The target is a CTLH domain-containing protein from Archaea.

Target sequence: MVEPGLTHRFPMLRRAIEHQVVQGRFDESLRLVEELFSLAPDDAGLSKLKARFAADLVKRAVQAQKIEAASRIVELFESKVPAAHLGDQERQALKRAKEDLVSL

Starting nanobody, numbered sequentially along its chain: QLQLQESGPGLVKPSETLSLTCTVSGGSIRIGVLLWGWIRQPPGKGLEWIGHISYRGSANYNPSLENRVTISVDTSKNQFSLKLSSVTAADTAVYYCARYLGEYGGGVELGYRGQGTLVTVSS

This is the structural model for those sequences.
């Protein structure tokens, strides 16, 4: 369960990041992305939401040819979110996004 | 297509410094999830990891070599390099540059390797 205060912060940060990303401003969004991934690190449910959002952001950054930003998003996610919190669906989504990033 | 190409002298005298450069084409070295490194294979022996570096300069080395080895990166040339000091005949090997992918939760996974270049240490 997400803490009550964090329930408001996560969607607010996601909307702010979305606003930047829709405008193609992936590099500018990275500070907000770091903050979002840093929220409530012990909350495994939130970690899964972070993972799904991260996979989406990476896919969009790669499609926009923002490869360095896509890499930074992965780095931030992996440094802030414990791997143990993720299920197979989340791990596979991130793996596919990461493969697109490195042109495997 | 991504290509890694080793270059440098094939013959090095004992006690001197072995110096190799890896040129990366078909992809940027400035990708933070990637690590750039060196491995070698002495004649008739297995592969030995030498070390790797991020484009930001954070390096990790094989403890058996770390006091003699330096790996450097030049992002403006899309290149990274190896210097191994005080070489002996034991350092004769095929040297490969390599690209690693950092693994979630730590560790690294070898992704690509160059064709290799033989370096012979001989008088």
């Amino acid at each position: 369960m997400v803490e009550p205060g964090l329930t408001h912060r996560f969607p607010m940060l996601r909307r702010a990041i979305e606003h930047q990303v829709v405008q193609g401003r992936f590099d500018e969004s990275l500070r907000l992305v770091e903050e979002l991934f840093s929220l409530a690190p012990d909350d495994a449910g939130l970690s899964k939401l972070k993972a799904r959002f991260a996979a989406d952001l990476v896919k969009r950054a790669v499609q926009a040819q923002k490869i360095e930003a896509a890499s930074r998003i992965v780095e931030l996610f992996e440094s802030k979110v414990p791997a143990a919190h993720l299920g197979d669906q989340e791990r596979q989504a991130l793996k596919r996004a990461k493969e697109d990033l490195v042109s495997l | 297509q991504l290509q890694l190409q080793e270059s440098g002298p094939g013959l090095v005298k004992p006690s001197e410094t072995l110096s190799l450069t890896c040129t990366v084409s078909g992809g940027s070295i400035r990708i933070g999830v990637l690590l750039w490194g060196w491995i070698r294979q002495p004649p008739g022996k297995g592969l030995e990891w030498i070390g790797h570096i991020s484009y930001r300069g954070s390096a990790n080395y094989n403890p058996s070599l770390e006091n003699r080895v330096t790996i450097s990166v030049d992002t403006s040339k899309n290149q990274f390099s190896l210097k191994l000091s005080s070489v002996t005949a034991a350092d004769t090997a095929v040297y490969y540059c390599a690209r690693y992918l950092g693994e979630y939760g730590g560790g690294v996974e070898l992704g690509y390797r160059g064709q290799g270049t033989l370096v012979t240490v001989s008088s």

All structures and outcomes here are computed, and none has been confirmed by experiment.

With threonine in place of the binder's Ala59 and leucine in place of Glu103, is binding stronger or weaker?

Prediction: Stronger, so this variant becomes the running best. In CDR3, Glu103 has no lasting contact, whereas leucine grazes the target's Lys98, perhaps suiting the hydrocarbon stem of that side chain. Position 59, in CDR2, makes no stable contact either way. The contacts explain little, and neither replacement can be credited alone.

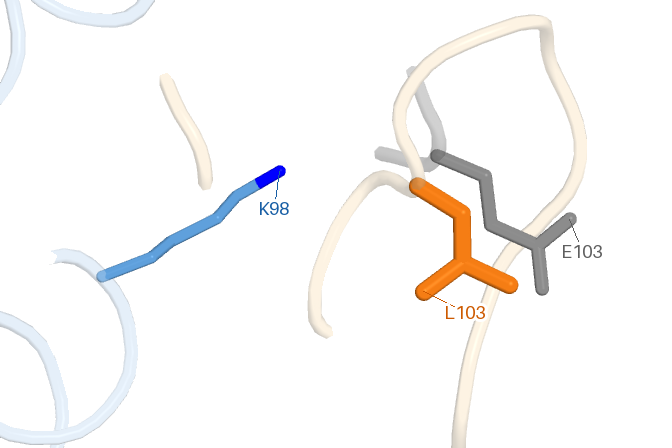
Leucine (orange) in place of the binder's Glu103 (gray), with the target's Lys98 in blue. In every panel, a dashed line is a polar contact in that particular model; the text counts only contacts that most of the models share.

Is leucine in place of the binder's Ile31 positive, negative or null for affinity?

Prediction: Positive, most likely, and the replacement is carried forward. Isoleucine at this CDR1 position rests against the target's Ile67, while leucine also reaches its Glu68 and Ser71. Leucine branches farther from the backbone, which may fit this helix better. Elsewhere, the binder's Gly32 gains a backbone hydrogen bond to target Glu75 and its Tyr104 meets target Leu94, although its Glu109 comes near the like charge of target Glu99.

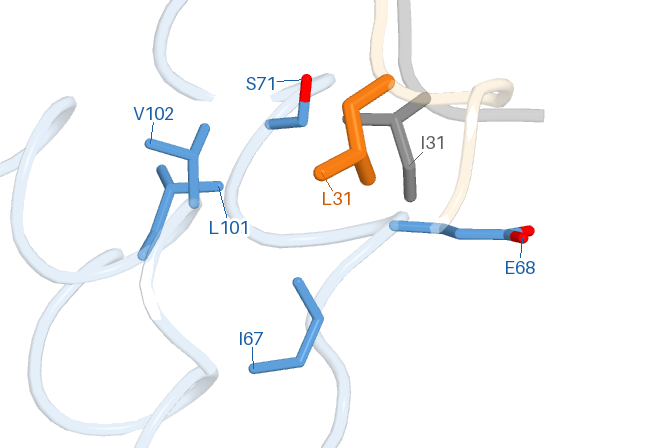
Leucine in place of the binder's Ile31, with target residues Ile67, Glu68 and Ser71.

Should I worry that alanine in place of the binder's Gly102 and aspartate in place of Glu109 might wreck binding?

Prediction: No, they seem to leave binding about the same, and the running best stays. Both sit in CDR3. Alanine keeps glycine's backbone hydrogen bond to the target's Lys98. The shorter aspartate reduces a salt bridge with target Lys95 to a faint touch, but also escapes the negative charge of target Glu99, so the effects may cancel.

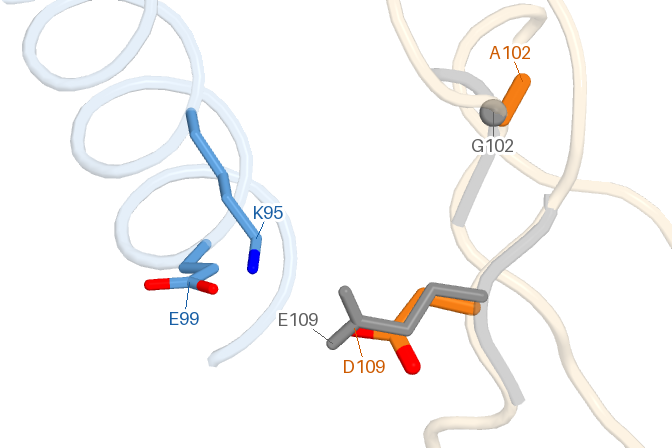
Aspartate in place of the binder's Glu109 and alanine in place of Gly102, with target residues Lys95 and Glu99.

Will phenylalanine in place of Leu103 let the binder engage the target more strongly?

Prediction: No, less strongly, so leucine stays. Leucine brushes the target's Lys95 and Lys98, and phenylalanine only skims its Glu78, Arg91 and Lys98. The binder's Val33 and Tyr104 gain some contacts, but its Arg30 loses a salt bridge to target Glu68, its Gly32 loses the bond to target Glu75, and its Val33 leaves target Lys98. The larger ring may shift the binder at the expense of CDR1.

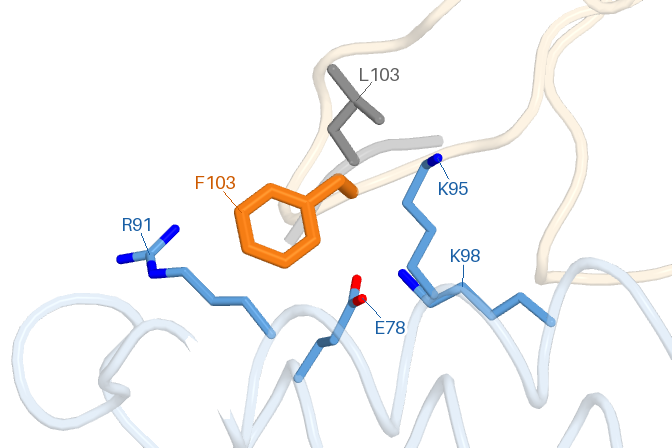
Phenylalanine in place of the binder's Leu103, with target residues Glu78, Arg91, Lys95 and Lys98.

Would valine in place of the binder's Leu35 tighten or loosen the grip on the target?

Prediction: Neither, likely, and the running best is unchanged. Neither side chain at this CDR1 position makes lasting contact with the target, which may be why a smaller hydrophobic residue is tolerated.

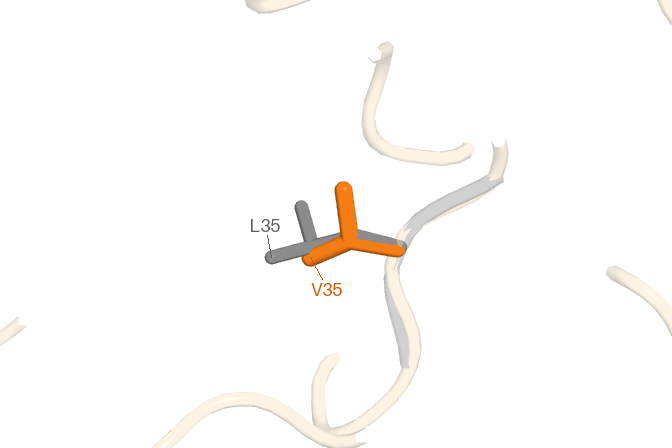
Valine in place of the binder's Leu35, with no target residue near enough to draw.

Which word fits binding with tryptophan in place of the binder's Glu109: stronger or weaker?

Prediction: Weaker, so glutamate is kept. Glutamate pairs with the target's Lys95 while lying near its Glu99, and tryptophan finds no steady partner. Aspartate also gives up that salt bridge, alongside another replacement and without apparent cost, so the trouble may be tryptophan's bulk or the complete loss of negative charge.

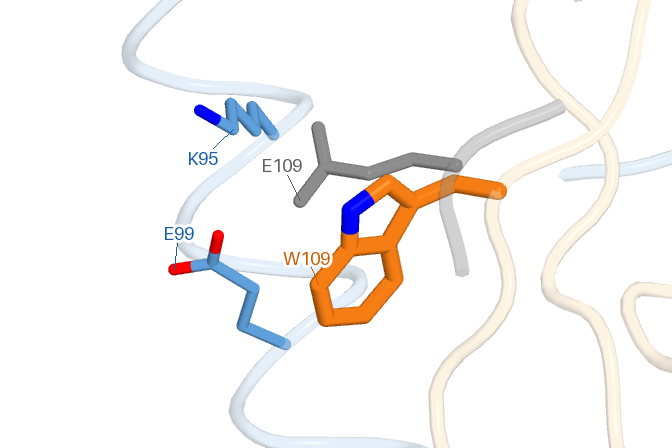
Tryptophan in place of the binder's Glu109, with target residues Lys95 and Glu99.

How do isoleucine in place of the binder's Leu31 and arginine in place of Ser58 rate for affinity: positive, negative or null?

Prediction: Negative, most likely, and neither is kept. Isoleucine holds on to the target's Ile67 but gives up leucine's contacts with its Glu68 and Ser71. Position 58, in CDR2, has no stable contact before or after. The earlier comparison at position 31 alone suggests that isoleucine is responsible, though arginine could contribute.

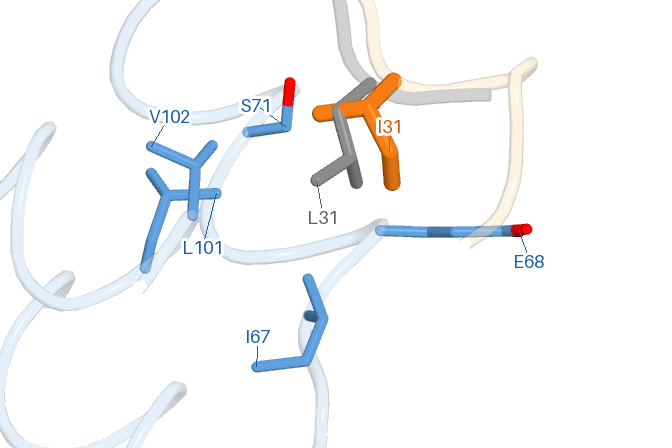
Isoleucine in place of the binder's Leu31, with target residues Ile67, Glu68 and Ser71.

Should I fear for binding with asparagine in place of the binder's Arg99 and lysine in place of Gly102?

Prediction: No, the pair should enhance it, and this becomes the running best. In CDR3, asparagine drops arginine's faint contact with the target's Val102, and lysine retains the backbone hydrogen bond to target Lys98. The gains appear in CDR1, where the binder's Ser28 hydrogen-bonds to target Glu68 and both Ser28 and Arg30 settle against that glutamate. The benefit may therefore be indirect, and it cannot be assigned to either replacement.

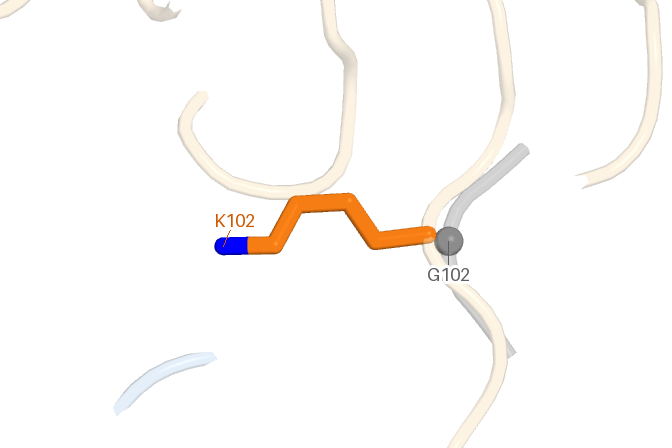
Lysine in place of the binder's Gly102, with no target residue near enough to draw.

Will aspartate in place of Leu31 and asparagine in place of Val33 let the binder hold the target more strongly?

Prediction: No, far less strongly, and both are discarded. In the running best, Leu31 lies against the target's Ile67, Glu68 and Ser71. The binder's Val33 nestles against target Ser71, Val74 and Lys98, with a backbone hydrogen bond to that serine. The variant has no reliable bound position, so its contacts are unknown. Polar side chains probably suit this partly hydrophobic surface poorly.

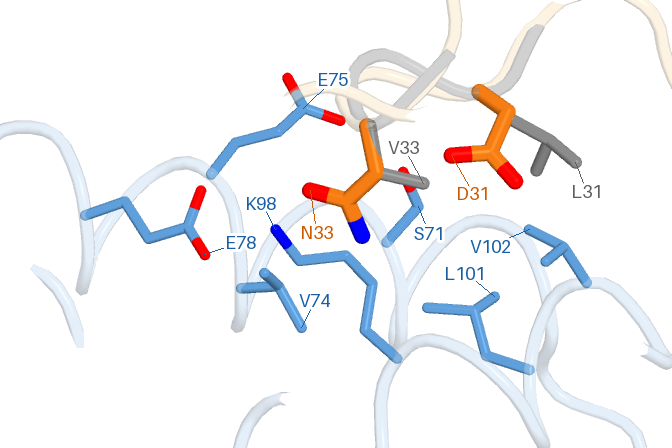
Aspartate in place of the binder's Leu31 and asparagine in place of Val33, laid onto the earlier design's pose, with target residues Ser71, Val74 and Lys98.

Would isoleucine in place of both Leu31 and Leu101 tighten or loosen the binder's grip?

Prediction: Loosen it greatly, so both leucines stay. Position 31 loses the target's Ser71, and position 101, in CDR3, moves from target Lys98 to target Val102. The binder also loses the Gly32 bond to target Glu75, the Tyr104 packing against target Pro82 and the Glu109 salt bridge to target Lys95. Branching next to the backbone may disturb both loops, though each replacement's share is unknown.

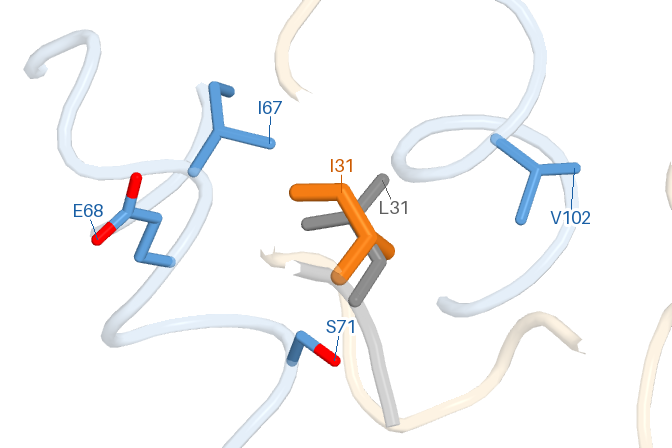
Isoleucine in place of the binder's Leu31, with target residues Ile67, Glu68, Ser71 and Val102.

Is binding stronger or weaker with alanine in place of the binder's Leu34 and serine in place of Arg56?

Prediction: Weaker, and the running best stands. In CDR1, leucine leans on the target's Val102, which alanine hardly reaches. In CDR2, serine avoids arginine's closeness to the positive target Arg72 but forfeits the salt bridge with target Glu75. The binder's Leu31 and Leu101 pick up contacts, while its Ser28 leaves target Glu68 and its Tyr104 loses a hydrogen bond to target Ala83. Either shortened side chain could account for the decline.

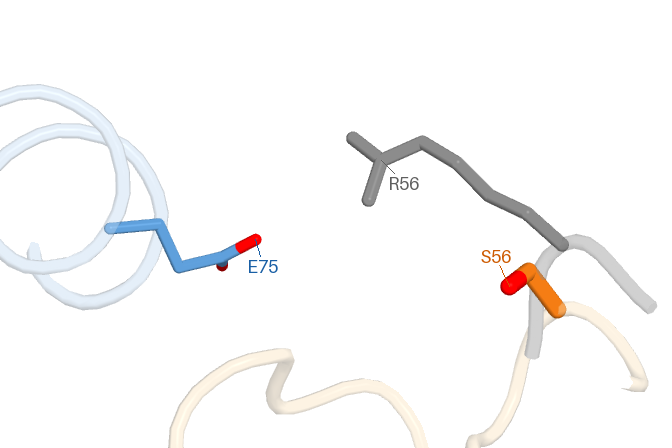
Serine in place of the binder's Arg56, with target residue Glu75.

Are isoleucine in place of the binder's Leu31 and proline in place of Gly105 together positive, negative or null for affinity?

Prediction: Strongly negative, most likely, so neither is adopted. Proline, in CDR3, presses against the target's Ala83, which glycine only grazes. However, position 31 loses target Ser71, the binder's Val33 loses its packing against target Ser71 and Lys98, and its Ser28 no longer rests on target Glu68. Proline may add to isoleucine's cost by stiffening the loop.

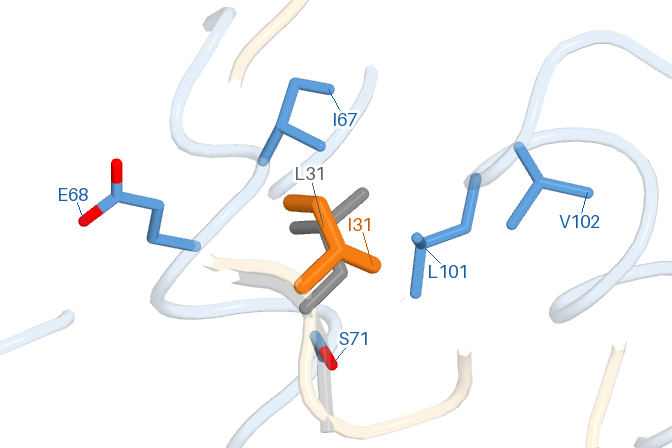
Isoleucine in place of the binder's Leu31, shown with the target's Ile67, Glu68 and Ser71.

Should I worry that glutamate in place of the binder's Val33 might wreck binding?

Prediction: Yes, binding is expected to worsen sharply, and valine stays. Valine fits against the target's Ser71, Val74 and Lys98, whereas the glutamate variant cannot be placed with confidence. Burying a charge beside target Val74, near the acidic Glu75 and Glu78, is probably costly. This lone replacement supports the hydrophobic preference suggested by the asparagine variant.

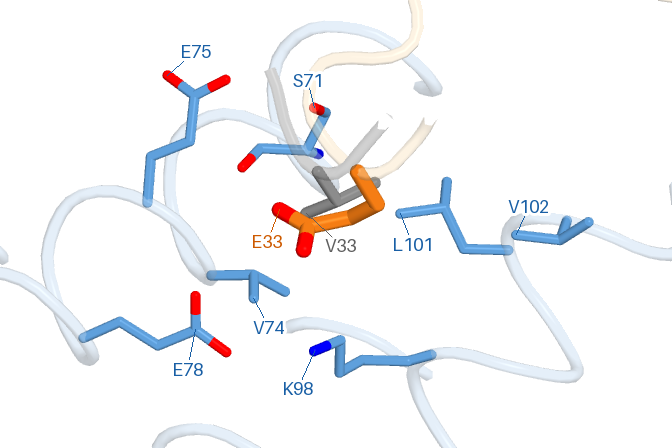
Glutamate in place of the binder's Val33, with target residues Ser71, Val74, Glu75, Glu78 and Lys98.

Will arginine in place of Gly32 let the binder engage the target more strongly?

Prediction: No, much less strongly, so glycine remains. Glycine makes backbone hydrogen bonds to the target's Ser71 and Glu75, and with arginine no dependable bound arrangement emerges. Although acidic target residues lie nearby, the loop probably runs too close to the helix to admit a large side chain.

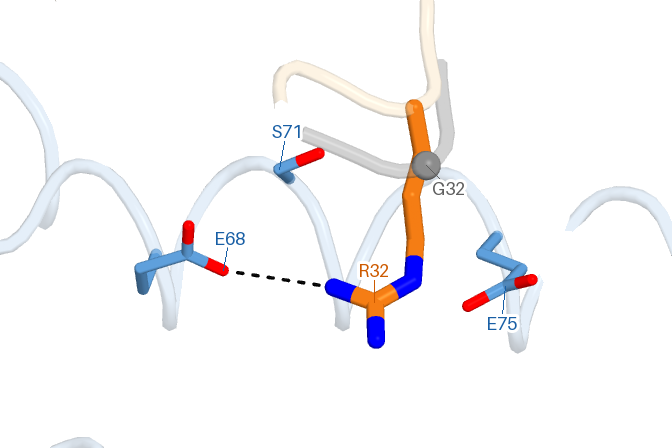
Arginine in place of the binder's Gly32, with target residues Glu68, Ser71 and Glu75.

Would isoleucine in place of the binder's Leu31 and alanine in place of Lys102 tighten or loosen its hold?

Prediction: Loosen it greatly, and neither is carried forward. Isoleucine again misses the target's Ser71, while alanine preserves the backbone bond to target Lys98. The binder's Tyr104 stops resting on target Pro82, and its Glu109 is no longer near target Glu99. The contacts do not fully explain so large a drop.

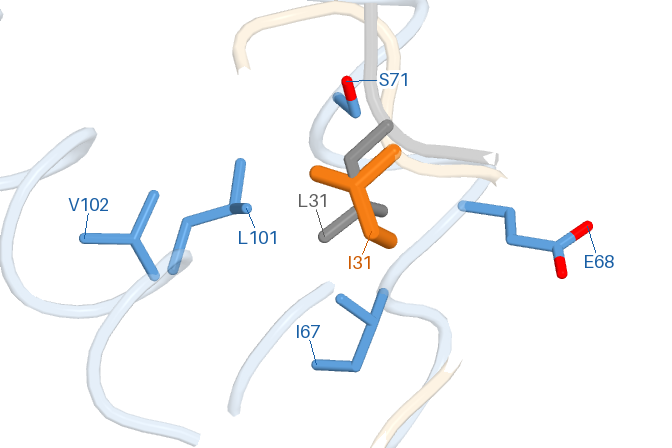
Isoleucine in place of the binder's Leu31, alongside target residues Ile67, Glu68 and Ser71.

With tyrosine in place of the binder's Leu101 and arginine in place of Tyr104, is binding stronger or weaker?

Prediction: Far weaker, so the running best is unchanged. Tyr104, in CDR3, lies against the target's Phe77, Glu78, Pro82, Ala83 and Leu86 and hydrogen-bonds to the backbone of its Val81, Pro82 and Ala83. Arginine bonds to the backbone of target Glu78 and Val81 but rests only against Glu78 and Ala83. Position 101 shifts from target Lys98 to target Val102, the binder's Val33 leaves target Lys98, and its Glu109 loses the salt bridge. Removing the ring from a hydrophobic patch is a plausible cause, but the trial does not isolate it.

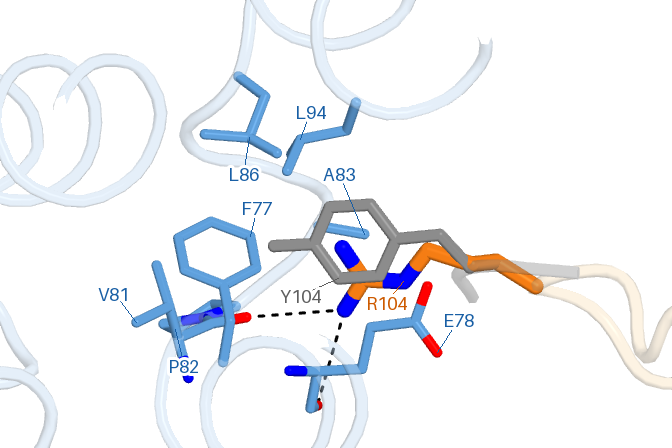
Arginine in place of the binder's Tyr104, with target residues Phe77, Glu78, Val81, Pro82, Ala83 and Leu86.

Which design is best overall?

It carries leucine in place of Ile31, threonine in place of Ala59, asparagine in place of Arg99, lysine in place of Gly102 and leucine in place of Glu103. It is predicted to bind far better than the starting design, with a confidently modelled interface.

Final sequence: QLQLQESGPGLVKPSETLSLTCTVSGGSIRLGVLLWGWIRQPPGKGLEWIGHISYRGSTNYNPSLENRVTISVDTSKNQFSLKLSSVTAADTAVYYCANYLKLYGGGVELGYRGQGTLVTVSS

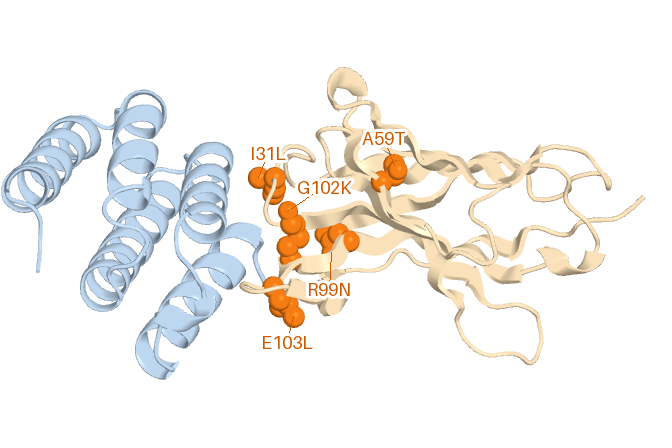
The final complex, with the target pale blue, the binder pale orange and side chains that differ from the start as orange spheres.

What does this target want from a binder?

The predictions favor a CDR1 fitted closely to the target's helix from Ile67 to Glu75, with leucine at binder position 31, glycine at 32 and a small hydrophobic residue such as valine at 33. Around these, the binder's Ser28 and Arg30 give target Glu68 polar partners, its Arg56 pairs with target Glu75, and its Leu34 covers target Val102. In CDR3, they favor leucine at 101 against target Lys98, tyrosine at 104 on the patch around target Phe77, and an acidic residue at 109 near target Lys95. The binder's Asn99 and Lys102 are favored as a pair.

The predictions argue against isoleucine at binder position 31, arginine at 32, glutamate at 33 and large aromatic rings at 103 or 109. Polar residues at 31, shorter side chains at 34 and 56, isoleucine or tyrosine at 101, arginine at 104 and proline at 105 also look unfavorable, though only on the evidence of paired replacements.